# Designing a minibinder against ribosomal protein L9

The target is 50S ribosomal protein L9 from Pseudovibrio: MAAKMKIEILKRTVCGGEPVAPGDVVNASEKDAKFLINMKKAETTTRRVGKAKAGEKPKEEDEPAGD

The starting binder has 84 residues: SREEEAALIRRIMNALVLYIPEVGKDLKSPRLREELRKRVIRRARRLIEEMKAEGIKIDRPATLEAHVEIADEELEELKAIEAQ

Structure prediction before any mutation:
Amino acid sequence: MAAKMKIEILKRTVCGGEPVAPGDVVNASEKDAKFLINMKKAETTTRRVGKAKAGEKPKEEDEPAGD
Amino acid sequence: SREEEAALIRRIMNALVLYIPEVGKDLKSPRLREELRKRVIRRARRLIEEMKAEGIKIDRPATLEAHVEIADEELEELKAIEAQ
């Protein structure tokens, strides 16, 4: 069936039948992902699936301030 | 098929029903949150009926985003009312 793509949400919308918020990282069907990317509401990412904090920053300092 | 289309419409509407309260968090008034829900659902259903009446094939991603746009527009109107 449709392959999945990992995307980070850039603007509030719906993906996979669920509301999503900026910074969320989700797996979406290829069709849904390409549509949202075309609308500039999402982009491909290598970050882990999860809410804004995990998908927002590179790993260098994770969640808390520090190293 | 008719069954596939009905299931598709149901999925689209279900997603919108989940989206509405998320955007409604921007409103402080419970009355205006309910008004948001009523306005968005009414317009979203009308869009689907118009597409069906005109023979336009319902495409899930495009229709979902059109419904999101409806919700965002109604939210902006109600936010303006709340600010008065």

The site has two neighboring parts. Target R12, T13, V14, G17 and P19 form a surface of strands and loops that meets binder helix 1. Target D32, F35 and L36 lie on a helix and, with nearby loop residue K41, face binder helix 3, which also reaches target T13 and V14.

All structures and binding effects described here are computed predictions, not experimental measurements. Each design is compared with the current lead, the best design so far, and residues belong to the binder unless marked as the target's.

## Design 1: P21A and E65M

Together, P21A and E65M are predicted to be severely damaging. P21 in helix 1 has no stable target contact, but E65 in helix 3 hydrogen-bonds to target T13, rests against target F35 and L36, and forms a salt bridge with target K41. The variant cannot be placed reliably. Methionine's lack of a carboxylate is a plausible cause, though P21A may contribute.

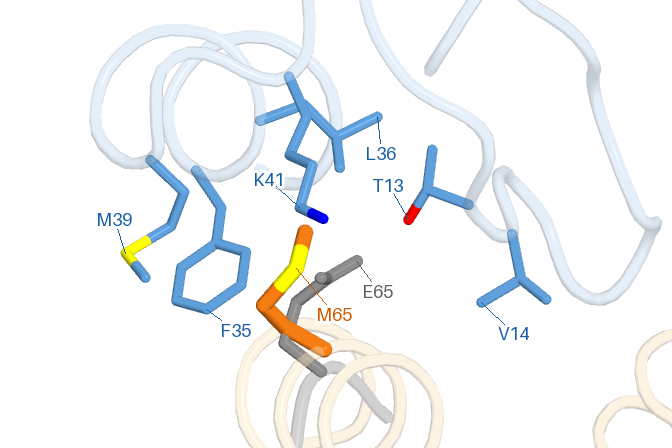
E65M near target T13, F35, L36 and K41, with the old side chain gray, the new one orange and target residues blue. Here and below, any dashes link polar atoms that lie close in one sampled model; a bond that most other predictions lack is treated as absent in the text.

## Design 2: L18V and P61V

The pair L18V and P61V is computed to be strongly unfavorable. In the current lead, L18 in helix 1 touches target P19, and P61 in helix 3 touches target F35. No dependable complex emerges after the edits. Valine may be too short at 18, or its branching may disturb the helix at 61.

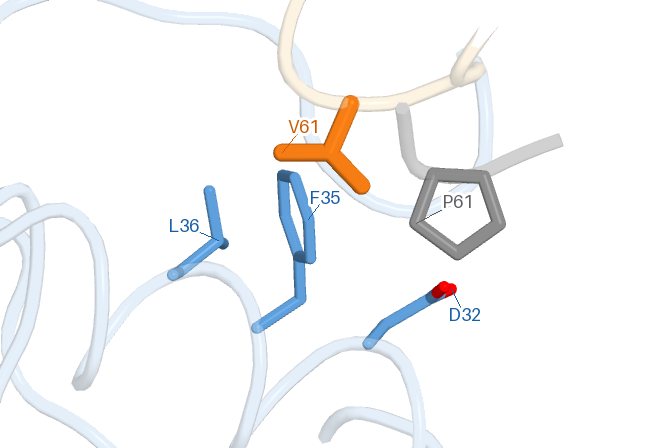
P61V beside target D32, F35 and L36.

## Design 3: V23Y and R60N

Combining V23Y with R60N is predicted to diminish binding sharply. V23 in helix 1 lies against target R12, while R60 in helix 3 pairs with the opposite charge of target D32. The variant's placement is uncertain, perhaps because tyrosine crowds the first contact, neutral asparagine weakens the second, or both.

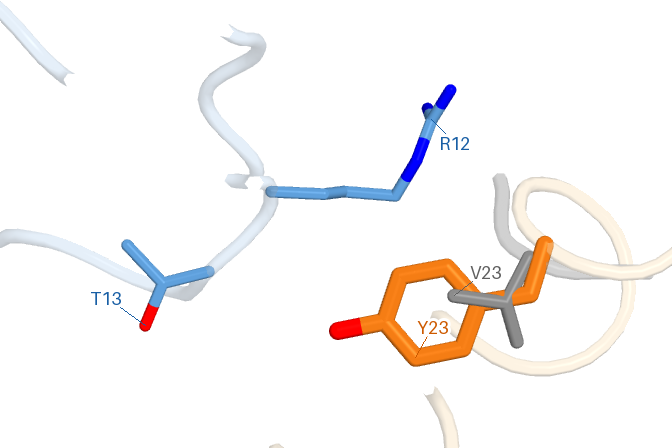
V23Y beside target R12 and T13.

## Design 4: E65L

On its own, E65L is predicted to be highly damaging, leaving no trustworthy bound arrangement. Leucine could cover nonpolar surface, but it cannot replace the hydrogen bond to target T13 or the salt bridge to target K41. This suggests that glutamate's polar end matters here.

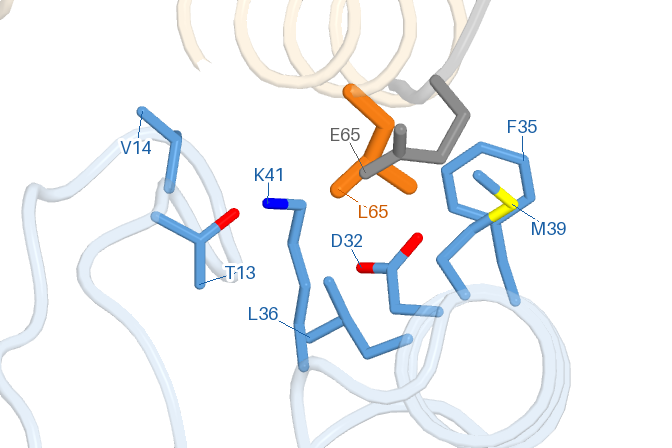
E65L among target T13, F35, L36 and K41.

## Design 5: E22T and V68N

E22T with V68N is computed to be very unfavorable. E22 in helix 1 leans on target P19, and V68 in helix 3 covers target T13 and V14. Shortening the first side chain or making the second polar could spoil this fit, but there is no reliable structure to distinguish the two.

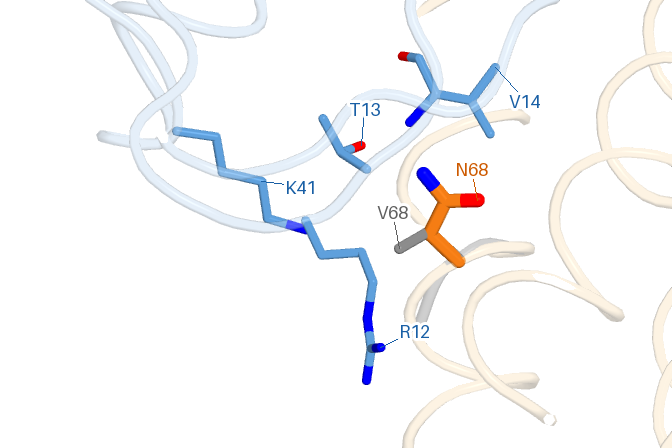
V68N overlaid on the earlier design's pose, near target T13 and V14.

## Design 6: E22L

The single edit E22L is predicted to diminish binding greatly, and the binder no longer finds a definite position. Leucine might seem a reasonable partner for target P19, which E22 touches, so the contacts do not explain the loss.

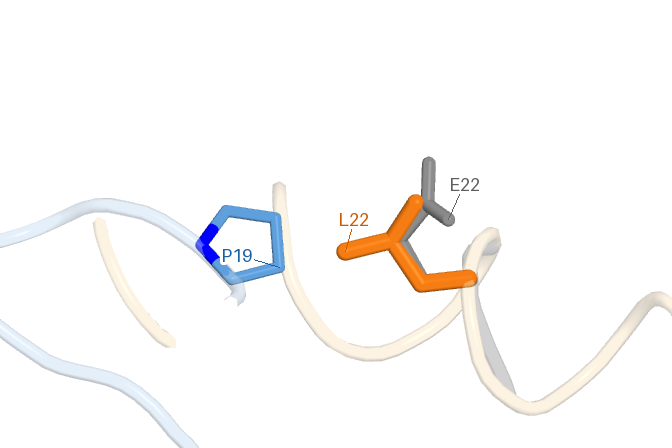
E22L superimposed on the earlier pose, beside target P19.

## Design 7: A62L and L64I

A62L and L64I together are predicted to boost binding, and this design becomes the current lead. Both sit in helix 3. L62 keeps alanine's contact with target F35, while I64 settles against target V14, which leucine only grazed. E65 also gains packing against target K41. A closer nonpolar fit probably helps, although this design alone cannot apportion the credit.

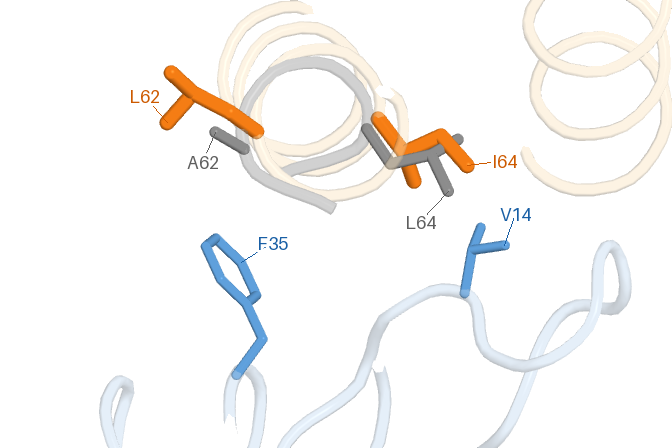
A62L and L64I with target F35 and V14.

## Design 8: Y19W

Y19W is computed to be strongly unfavorable. From helix 1, the tyrosine spans target R12, T13 and V14, whereas the tryptophan variant has no well-defined binding mode. Its larger double ring may not fit, or the tyrosine hydroxyl may be missed.

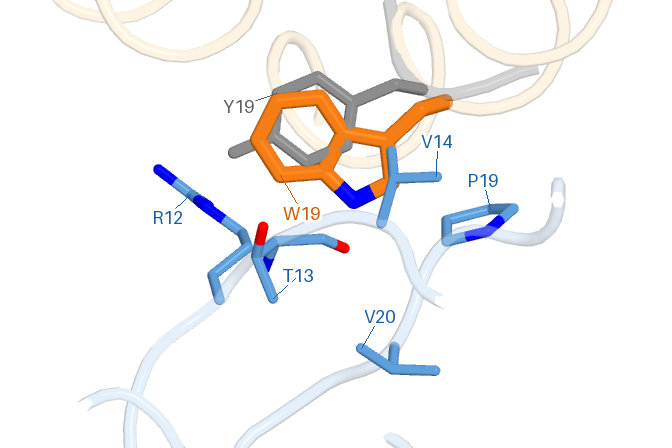
Y19W overlaid on the earlier pose, near target R12, T13, V14 and P19.

## Design 9: R60K and L75A

Making R60K and L75A, both in helix 3, is predicted to be severely damaging. R60 forms a salt bridge with target D32, and L75 only brushes target R12. The edited complex is unresolved. Lysine keeps the charge but may lack arginine's reach and bonding geometry, while alanine could weaken the binder's own packing.

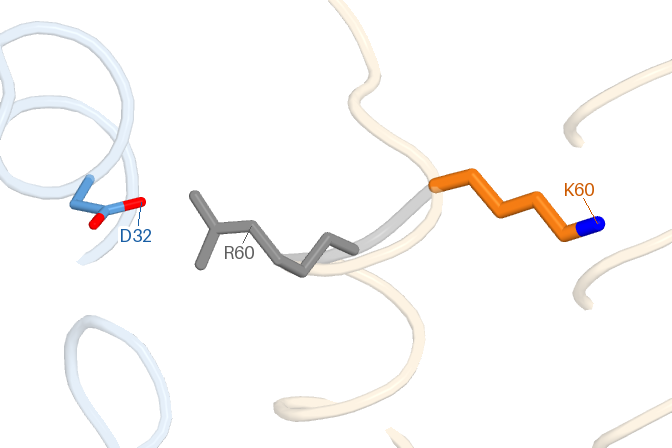
R60K opposite target D32.

## Design 10: V23Q

V23Q is predicted to diminish binding drastically. Valine offers target R12 a compact nonpolar surface, and with glutamine no convincing complex forms. A small side chain may suit this spot best, which would also fit design 3.

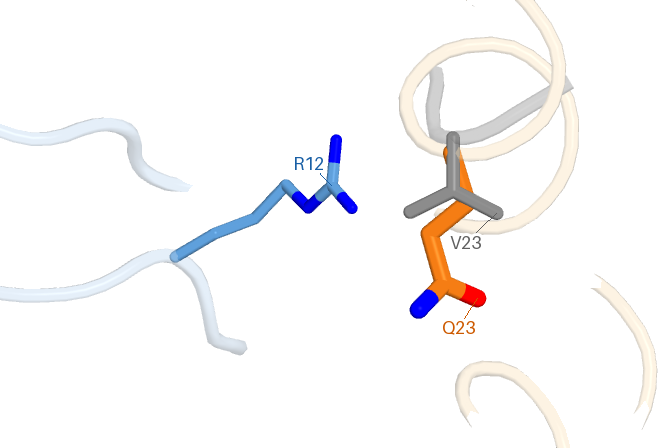
V23Q placed on the earlier pose, next to target R12.

## Design 11: D59P and I64T

The combination of D59P and I64T is computed to be highly unfavorable. Loop residue D59 forms a salt bridge with target K31, and I64 contacts target V14. Proline removes a charge and constrains the backbone, while threonine offers less nonpolar surface. Either could explain why the variant has no reliable placement.

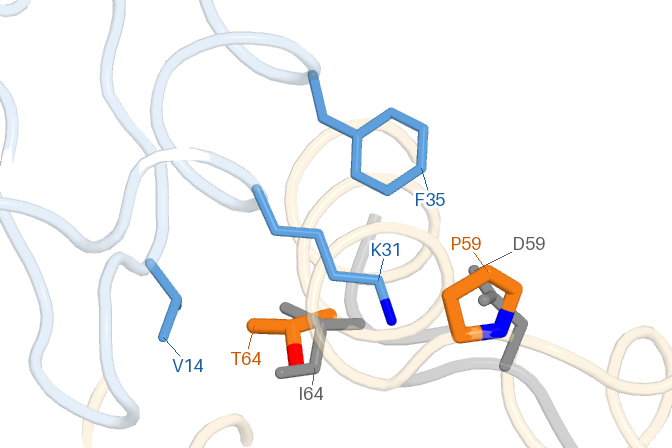
I64T and D59P with target V14, K31 and F35.

## Design 12: D26E

D26E is predicted to be advantageous and is carried into the current lead. This helix 1 position keeps its salt bridge with target R12, which now also gains a hydrogen bond with Y19 and a salt bridge with D72. Glutamate's extra methylene may let the arginine settle where more partners can reach it.

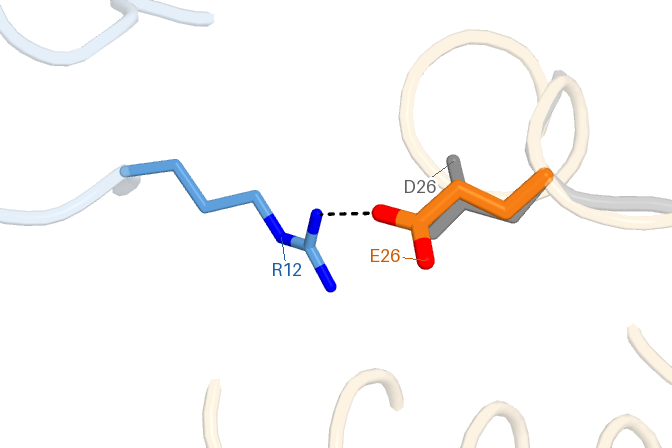
D26E beside target R12.

## Design 13: P61L and D72N

P61L with D72N is computed to be favorable, so both helix 3 edits join the current lead. Where proline met only target F35, leucine reaches target K31, D32 and F35. N72 gives up the salt bridge to target R12 and merely skims it, and Y19 loses its hydrogen bond there. Meanwhile, E69 gains a salt bridge with target K41. The broader packing plausibly outweighs the losses, but neither edit is tested alone.

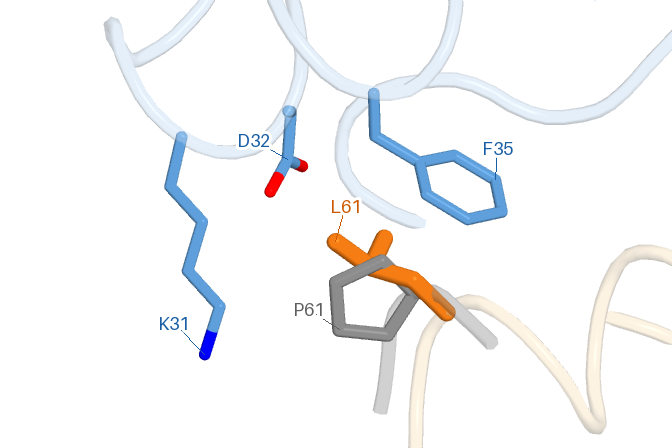
P61L against target K31, D32 and F35.

## Design 14: Y19R and R60Q

Y19R and R60Q are jointly predicted to be very damaging, with no credible bound structure. Y19 covers target R12, T13, V14 and P19, so arginine there might be repelled by target R12. Glutamine at 60 removes a like charge near target K31, but also forfeits the salt bridge to target D32.

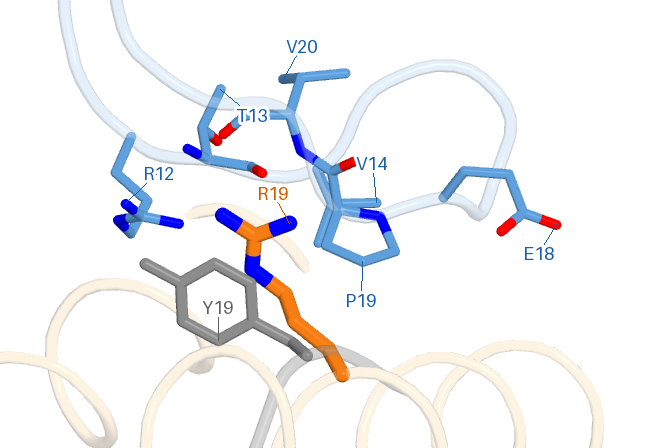
Y19R superimposed on the earlier pose, near target R12, T13, V14 and P19.

## Design 15: I64L

The reversion I64L is predicted to diminish binding, so I64 stays. Leucine fails to hold the contact with target V14, and E65 loses its hydrogen bond to target T13 while picking up target M39. Because the two side chains are isomers, shape appears to matter here beyond hydrophobicity.

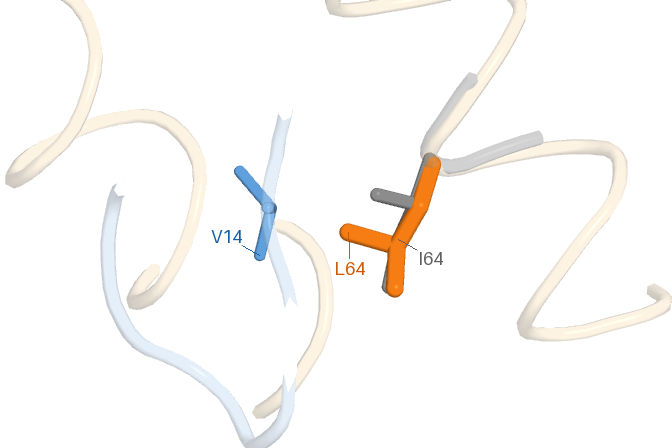
I64L next to target V14.

## Design 16: L62A and E69A

L62A plus E69A is predicted to be tolerated, with essentially no change, and the current lead stands. A62 makes only glancing contact with target F35, and A69 in helix 3 loses the salt bridge to target K41, while E65 gains contact with target M39. Unless these effects offset one another, neither L62 nor E69 seems essential.

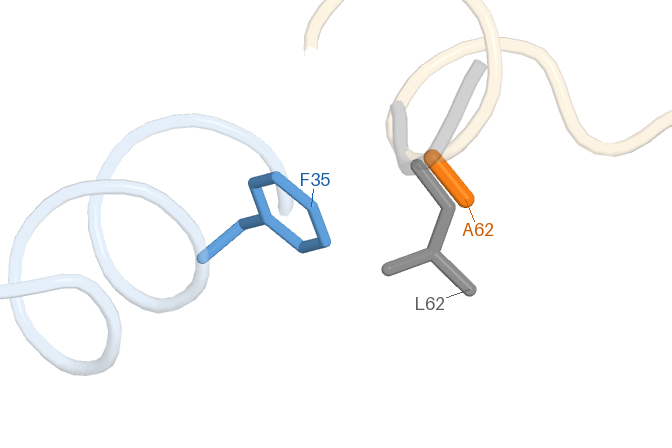
L62A beside target F35.

## Design 17: L61K

L61K is computed to be strongly unfavorable. Leucine lies across target K31, D32 and F35, whereas the lysine variant cannot be positioned with confidence. A positive charge may be costly to bury so near target K31.

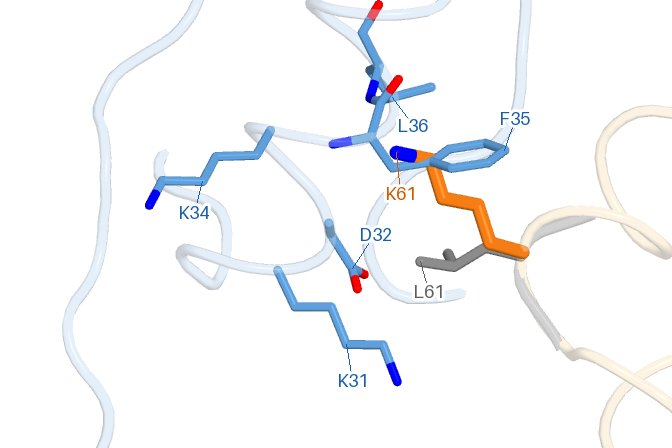
L61K overlaid on the earlier pose, near target K31, D32, K34 and F35.

## Design 18: L61F

L61F is predicted to diminish binding and is not kept. Phenylalanine still touches target K31, D32 and F35, but E69 loses its salt bridge to target K41. Design 16 tolerates losing that bridge, so the contacts leave this result unexplained; the rigid ring may simply fit less well.

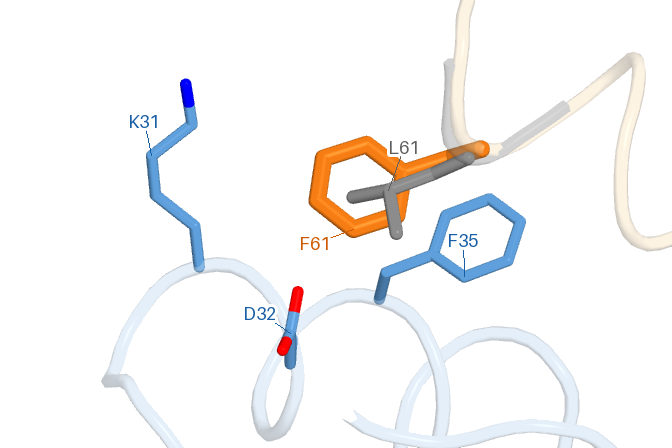
L61F against target K31, D32 and F35.

## The final design

The best design overall carries D26E, P61L, A62L, L64I and D72N: SREEEAALIRRIMNALVLYIPEVGKELKSPRLREELRKRVIRRARRLIEEMKAEGIKIDRLLTIEAHVEIANEELEELKAIEAQ

It is predicted to bind far better than the starting binder, and its interface is modelled with confidence.

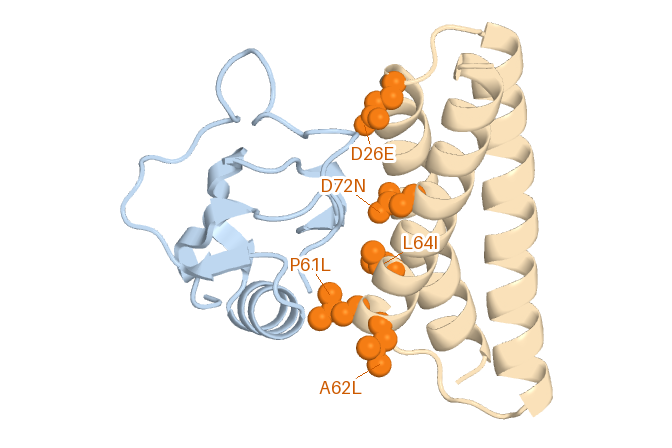
The whole final complex, with the target pale blue, the binder pale orange and side chains that differ from the start as orange spheres.

## What this target wants from a binder

On helix 3, the predictions favor glutamate at 65 for target T13 and K41, flanked by nonpolar side chains of particular shapes: leucine at 61 across target K31, D32 and F35, and isoleucine at 64 against target V14. Keeping R60 for target D32 and V68 for target T13 and V14 looks prudent, though that evidence comes only from paired edits. Positions 62 and 69 appear more forgiving.

On helix 1, they favor tyrosine at 19 over target R12, T13, V14 and P19, glutamate at 22 beside target P19, and compact valine at 23 against target R12, with glutamate preferred to aspartate at 26.

The predictions argue against leucine in place of E22 or E65, bulkier residues at 19 or 23, lysine or phenylalanine at 61, and leucine at 64. At this site, even a chemically conservative edit can be computed to carry a cost.